User: The target is Calpain-B from Arthropoda, possibly just one domain of it.

Target sequence: MKEYDEEIGLTQPDEEVQVQETEEEKSKDQEVKDFFASIAGEDLEVDCYELQEILDFALKKEFTFDGFSLDVCRSMVAMMDVDRSGKLGLEEFKHLWTDIRTWKNVFKQYDIDHSGSLNTIELRAALHSAGYRLNFHVLRALVLRYGKKGKINFDDFIMCAVKLKTMIETFQERDPRKTLMATFTLDEWVEKTMYS

Starting minibinder sequence: GPLTPKALARLLRENTGKHYSRRQQREIFILAFQLFDAIDELEAVRQGRAGGMSAAQRRARMRELEAEISDLERQIRERLAQ

Reply: However plausible they seem, the structures and binding effects described here are computed predictions, not measurements.

User: What does p.Gln34Met do in the binder's second helix?

Reply: It makes the binder more likely to bind, by the model, and this variant becomes the working design. Glutamine rests against the target's Trp97; methionine keeps that contact and also reaches the target's Ala58. A flexible, nonpolar side chain probably suits this hydrophobic patch better than an amide. Elsewhere, binder Leu12 loses touch with target Ser38.

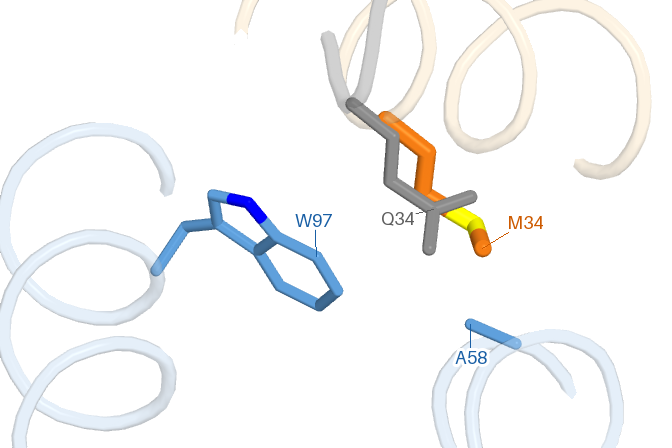
The p.Gln34Met site, with the old side chain in gray, the new one in orange, and target Ala58 and Trp97 in blue. These views use one predicted model apiece and draw its polar contacts as dashes; the discussion ignores those that don't recur across predictions.

User: What about p.His19Gly, in a binder loop?

Reply: The predicted likelihood of binding is about the same, so the working design keeps histidine. Neither residue has a lasting contact with the target, which may be why removing the side chain matters little.

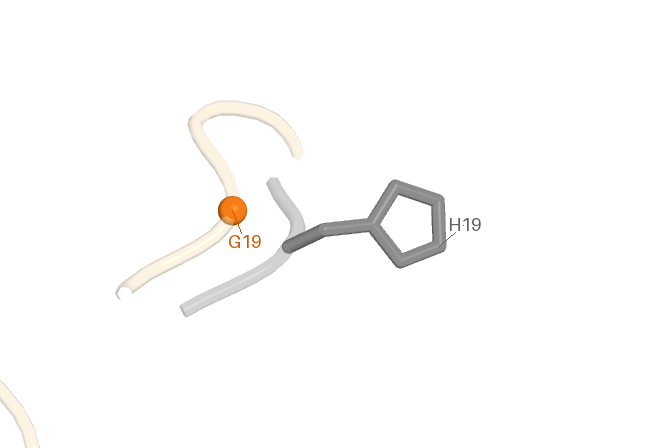
The p.His19Gly site, with no target residue near enough to draw.

User: And p.Glu43Asp, in the second helix?

Reply: The model finds it neither more nor less likely to bind, and it is not kept. Glutamate has no consistent partner, whereas the shorter aspartate forms a salt bridge with target Lys28. Such a pair may gain little over leaving both charges in water.

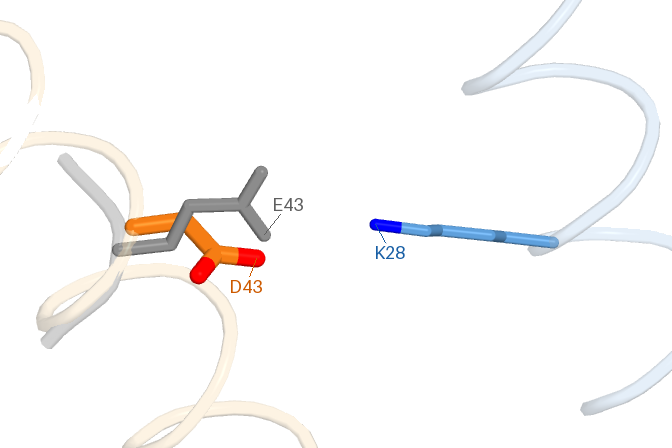
The p.Glu43Asp site beside target Lys28.

User: How do p.Gln25Lys and p.Phe29Ile fare together in that helix?

Reply: This variant is more likely to bind, by the model, and both mutations enter the working design. Binder Lys25 lies against target Ile39, where glutamine made no stable contact. At binder position 29, phenylalanine touched the target's Phe36, Leu44, Leu90 and Phe93; isoleucine meets its Phe36, Ile39 and Ala40. Binder Arg26 also reaches target Val46, while binder Lys6 loses its salt bridge to target Glu31. The smaller, branched side chain may let the helix settle better, but neither mutation can be credited alone.

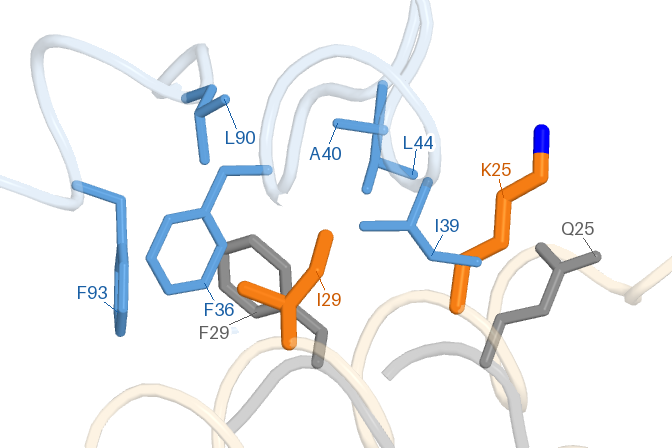
The p.Gln25Lys and p.Phe29Ile sites with target Phe36, Ile39, Ala40, Leu44, Leu90 and Phe93.

User: What happens with p.Ile29Asn and p.Phe33Ile, a helical turn apart?

Reply: Binding becomes less likely in the model, so both are dropped. Binder Asn29 retains target Ala40 but loses target Phe36 and Ile39. Binder Ile33 still meets the target's Phe93, Lys94 and Trp97, but also gives up its Phe36. Uncovering that nonpolar surface plausibly outweighs new polar links from binder Glu41 to target Arg101 and Asn105, though each mutation's share is unknown.

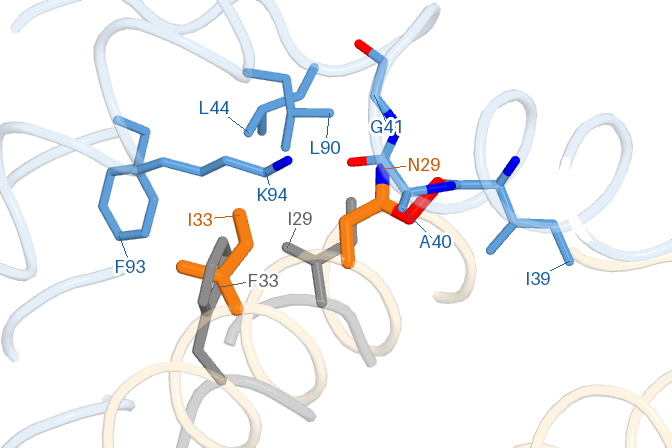
The p.Ile29Asn and p.Phe33Ile sites among target residues including Ile39, Ala40, Phe93 and Lys94.

User: What about p.Leu31Pro in the second helix with p.Arg79Leu in the third?

Reply: By the model, this variant is far less likely to bind, and it is set aside. Both original residues touch target Phe57. Binder Leu79 still does, but binder Pro31 has no lasting contact, and binder Arg22 loses its hydrogen bond to the backbone of target Glu45. Proline lacks the backbone hydrogen a helix relies on, so distortion is a likely cause, although the pairing leaves that unproven.

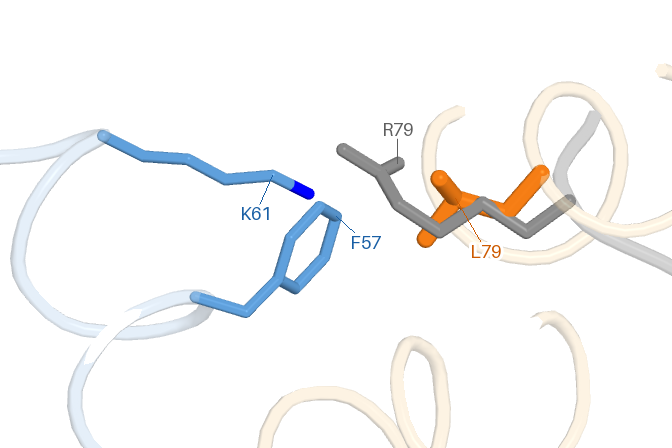
The p.Arg79Leu site near target Phe57 and Lys61, with the old binder superimposed on the new pose.

User: In the first helix, what do p.Ala9Ser and p.Leu12Phe do?

Reply: They leave the modelled chance of binding about level, and neither is adopted. Binder position 9 only grazes target Phe35 with either side chain. Binder Leu12 contacts the target's Phe35, Ser38 and Ile39 in this comparison, while phenylalanine contacts only that isoleucine, so the extra bulk appears to buy nothing.

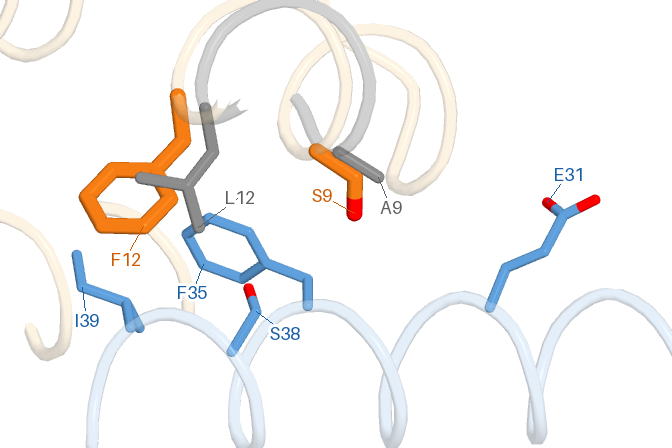
The p.Ala9Ser and p.Leu12Phe sites with target Glu31, Phe35, Ser38 and Ile39.

User: And p.Glu27Gln, in the second helix?

Reply: Binding is predicted to be about as likely as before, so the working design stands. Both side chains lean on target Phe57, as their similar shapes would suggest. A salt bridge appears between binder Arg23 and target Glu53, without evident benefit.

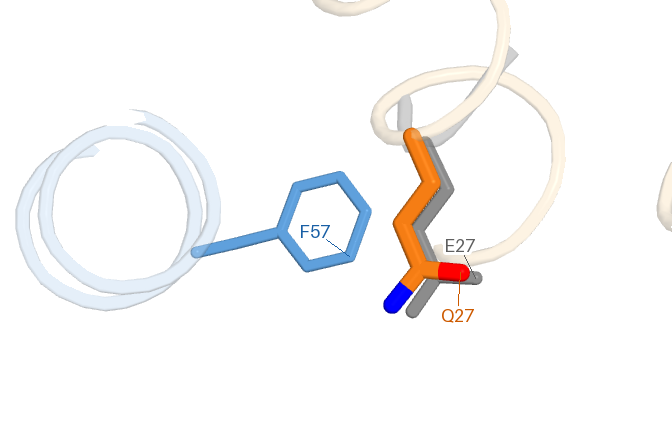
The p.Glu27Gln site beside target Phe57.

User: What if p.Glu27Gln comes with the loop mutation p.Thr16Ser?

Reply: The pair is more likely to bind, by the model, and both join the working design. Binder Gln27 stays against target Phe57, and binder Arg23 now lies along target Glu53 as well as pairing with its charge. Since p.Glu27Gln alone is neutral, the serine seems to matter, by itself or in combination. Neither threonine nor serine holds a contact with the target, so the contacts do not explain its role.

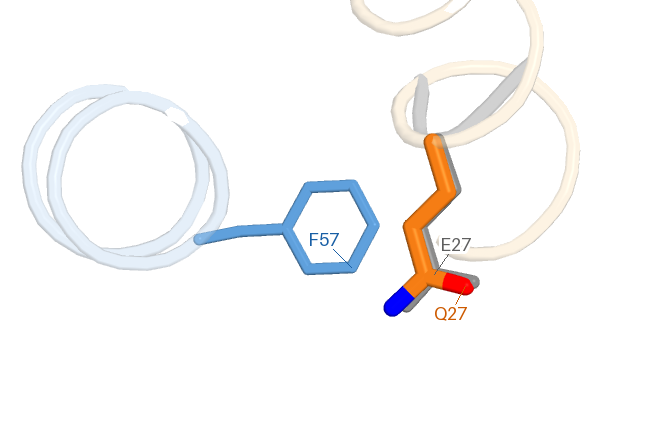
The p.Glu27Gln site in the paired variant, with target Phe57.

User: How does p.Leu8Gln fare in the first helix?

Reply: The model rates it less likely to bind, so leucine stays. Glutamine still touches target Phe35, but a polar amide is probably a poorer partner for that ring. Binder Pro5 also loses target Val32, and binder Arg22 loses target Leu44.

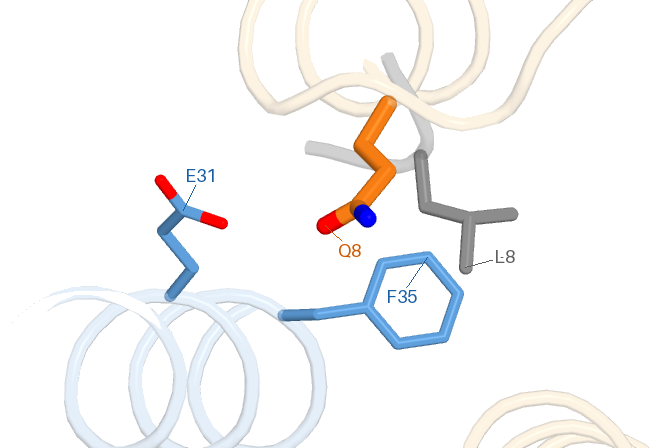
The p.Leu8Gln site with target Glu31 and Phe35.

User: What about p.Gln27Glu with p.Met34Gln, restoring the starting residues there?

Reply: That variant is less likely to bind in the prediction and is not kept. Binder Glu27 touches target Ile54 as well as Phe57. Binder Gln34 keeps methionine's partners, target Ala58 and Trp97, and adds a hydrogen bond to that alanine's backbone. Given the earlier result for p.Gln34Met alone, losing nonpolar character here plausibly costs more than the added contacts return.

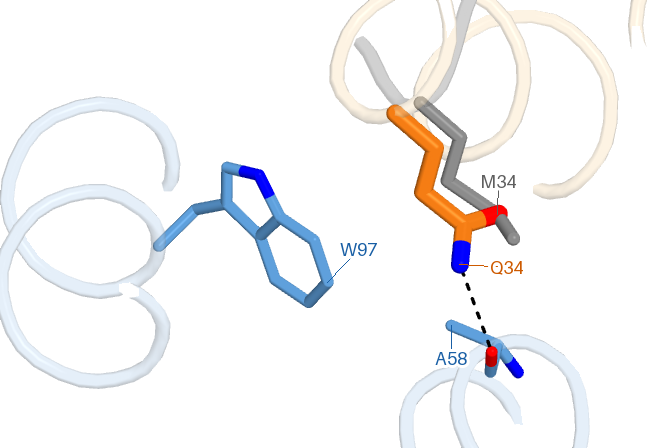
The p.Met34Gln site with target Ala58 and Trp97.

User: And p.Gln27Glu with p.Met34Arg?

Reply: Binding is again less likely by the model, and the working design is unchanged. Binder Glu27 adds target Ile54 as before. Binder Arg34 keeps target Ala58 and Trp97, hydrogen bonds to the alanine's backbone and forms a salt bridge with target Glu62, while binder Arg23 loses its close fit against target Glu53. This fits a preference for methionine over polar groups, though the glutamate may contribute.

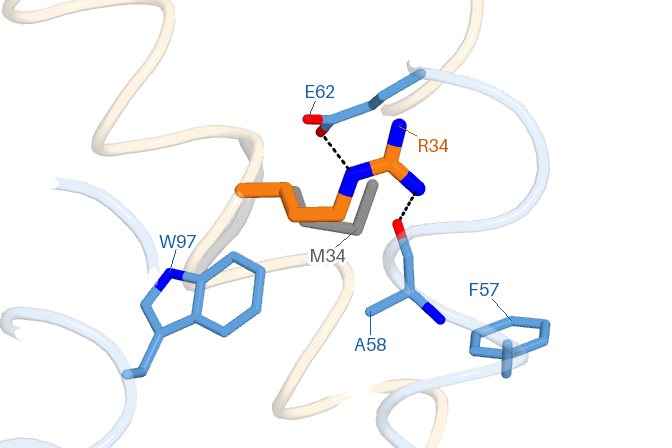
The p.Met34Arg site with target Phe57, Ala58, Glu62 and Trp97.

User: What do p.Arg23Lys and p.Met34Tyr do in the second helix?

Reply: They make binding far less likely, by the model, and both are discarded. Binder Lys23 engages target Glu53 just as arginine does. Binder Tyr34 keeps target Ala58 and Trp97 and adds hydrogen bonds to target Glu62 and the alanine's backbone. However, binder Ile30 and Asp37 both lose their hold on target Trp97. The rigid ring may crowd these neighbors, but its effect is not separated from the lysine's.

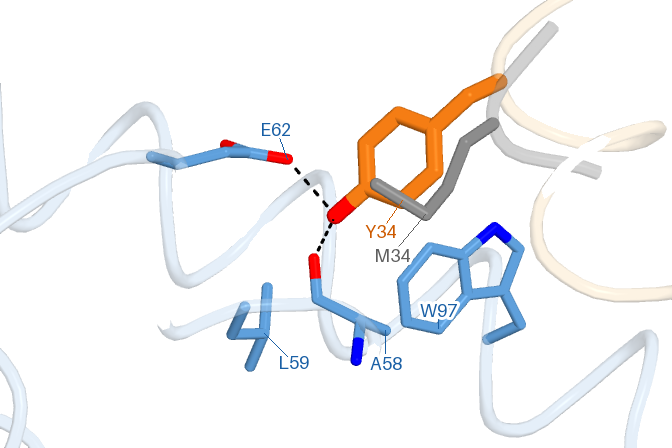
The p.Met34Tyr site with target Ala58, Leu59, Glu62 and Trp97.

User: How about p.Lys6His in the first helix with p.Ala32Arg in the second?

Reply: The predicted chance of binding hardly moves, and neither is carried forward. Histidine gives up lysine's contact with target Glu31, while binder Arg32 forms a salt bridge to that glutamate. Of alanine's partners, target Phe35 and Phe36, arginine keeps only the former. Binder Ile28 and Ile29 gain target Phe35, but binder Pro5 and Phe36 lose target Val32, so gains and losses may cancel.

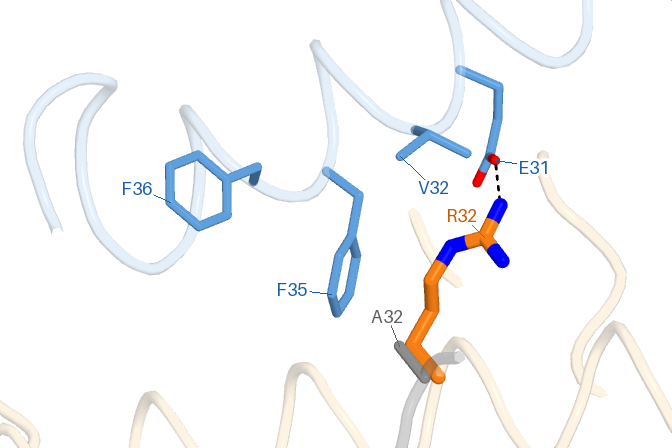
The p.Ala32Arg site with target Glu31, Val32, Phe35 and Phe36.

User: What about p.Arg22Ile and p.Arg26Leu, early in the second helix?

Reply: The model sees this variant as about equally likely to bind, so both arginines stay. Binder Ile22 touches target Glu50 in place of target Leu44 and the Glu45 backbone. Binder Leu26 forfeits salt bridges to the target's Glu50 and Glu53, but keeps its Leu44, Val46 and Ile54 and adds its Phe93. Nonpolar contact can apparently stand in for charge pairing here.

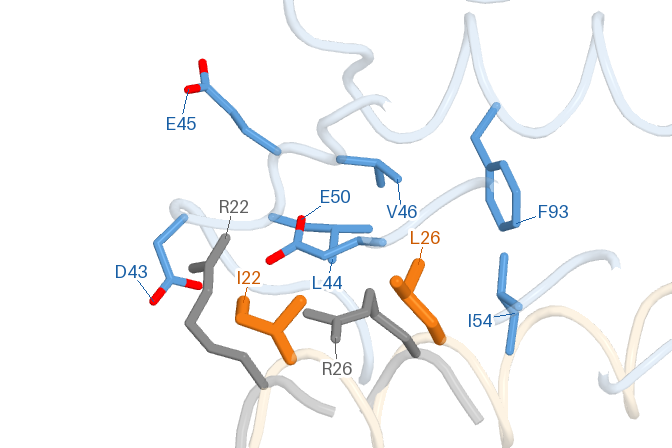
The p.Arg22Ile and p.Arg26Leu sites among target residues including Leu44, Glu45, Val46, Glu50, Ile54 and Phe93.

User: And p.Leu12Arg with p.Gln27Met?

Reply: There is no clear change in the modelled likelihood of binding, and neither is retained. Binder Arg12 keeps leucine's partners, target Ser38 and Ile39, adding target Phe35 and a hydrogen bond to the serine's backbone. Binder Met27 sits against target Phe57 as glutamine does. Both positions seem tolerant of varied chemistry.

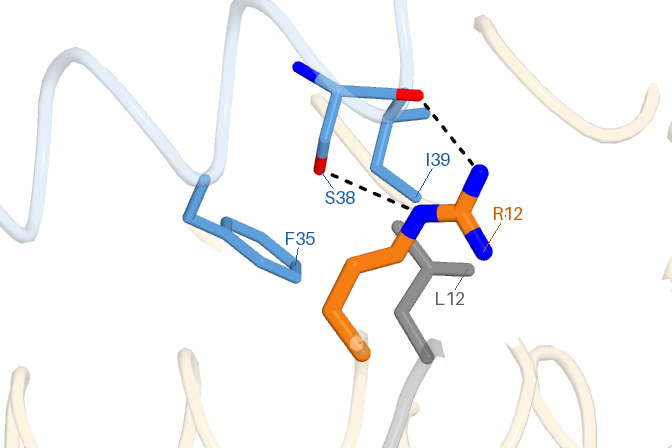
The p.Leu12Arg site with target Phe35, Ser38 and Ile39.

User: What happens when p.Leu8Gln is paired with p.Asp40Ile in the second helix?

Reply: The result is far less likely to bind, by the model, and is not adopted. Binder Ile40 reaches target Glu21, where aspartate had no regular partner. Binder Gln8 stays on target Phe35, but the losses seen with p.Leu8Gln alone recur, and binder Ile28 also leaves target Ile39. The larger drop suggests an added cost from isoleucine, perhaps from placing a nonpolar group among charged residues.

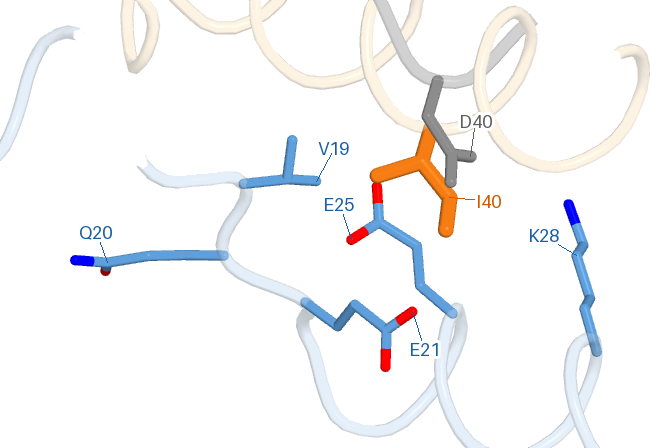
The p.Asp40Ile site with target Val19, Gln20, Glu21, Glu25 and Lys28.

User: Which design comes out best overall?

Reply: It is the working design carrying p.Thr16Ser, p.Gln25Lys, p.Glu27Gln, p.Phe29Ile and p.Gln34Met. By the model it is far more likely to bind than the starting design, and its interface is predicted with confidence.

Final sequence: GPLTPKALARLLRENSGKHYSRRQKRQIIILAFMLFDAIDELEAVRQGRAGGMSAAQRRARMRELEAEISDLERQIRERLAQ

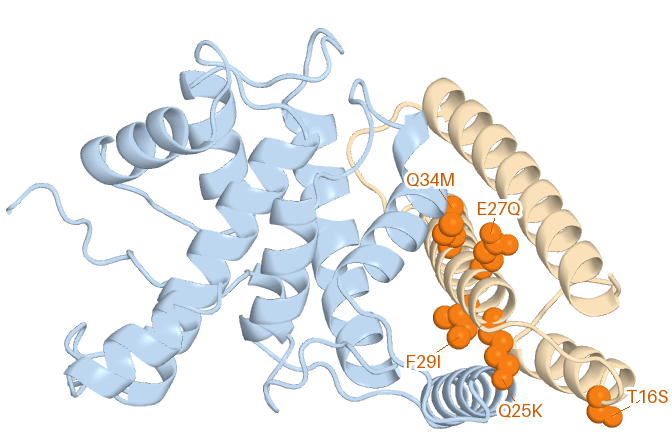
The whole final complex, with the target in pale blue, the binder in pale orange, and side chains that differ from the start as orange spheres.

User: What does this target want from a binder?

Reply: The predictions favor an intact second helix with a hydrophobic face. Binder Ile28, Ile29, Ala32 and Phe36 cover the target's Val32, Phe35, Phe36 and Ile39, helped by a nonpolar Leu8 from the binder's first helix. Binder Ile30, Leu31, Phe33 and Met34 cover the target's Ile54, Phe57, Ala58, Phe93 and Trp97. At binder position 34, flexible, nonpolar methionine is favored even over variants that add hydrogen bonds.

Around that core, binder Arg23 and Arg26 meet the acidic patch of target Glu50 and Glu53, and binder Asp37 pairs with target Arg101, although nonpolar residues at binder positions 22 and 26 together do about as well. The model also favors binder Ser16 alongside Gln27, and Lys25 alongside Ile29.

The predictions argue against polar replacements at binder positions 8 and 34. With less certainty, because the mutations come in pairs, they also argue against asparagine at 29, a smaller residue at 33, proline at 31, tyrosine at 34 and isoleucine at 40. They favor preserving the hydrophobic fit over adding salt bridges at its edge.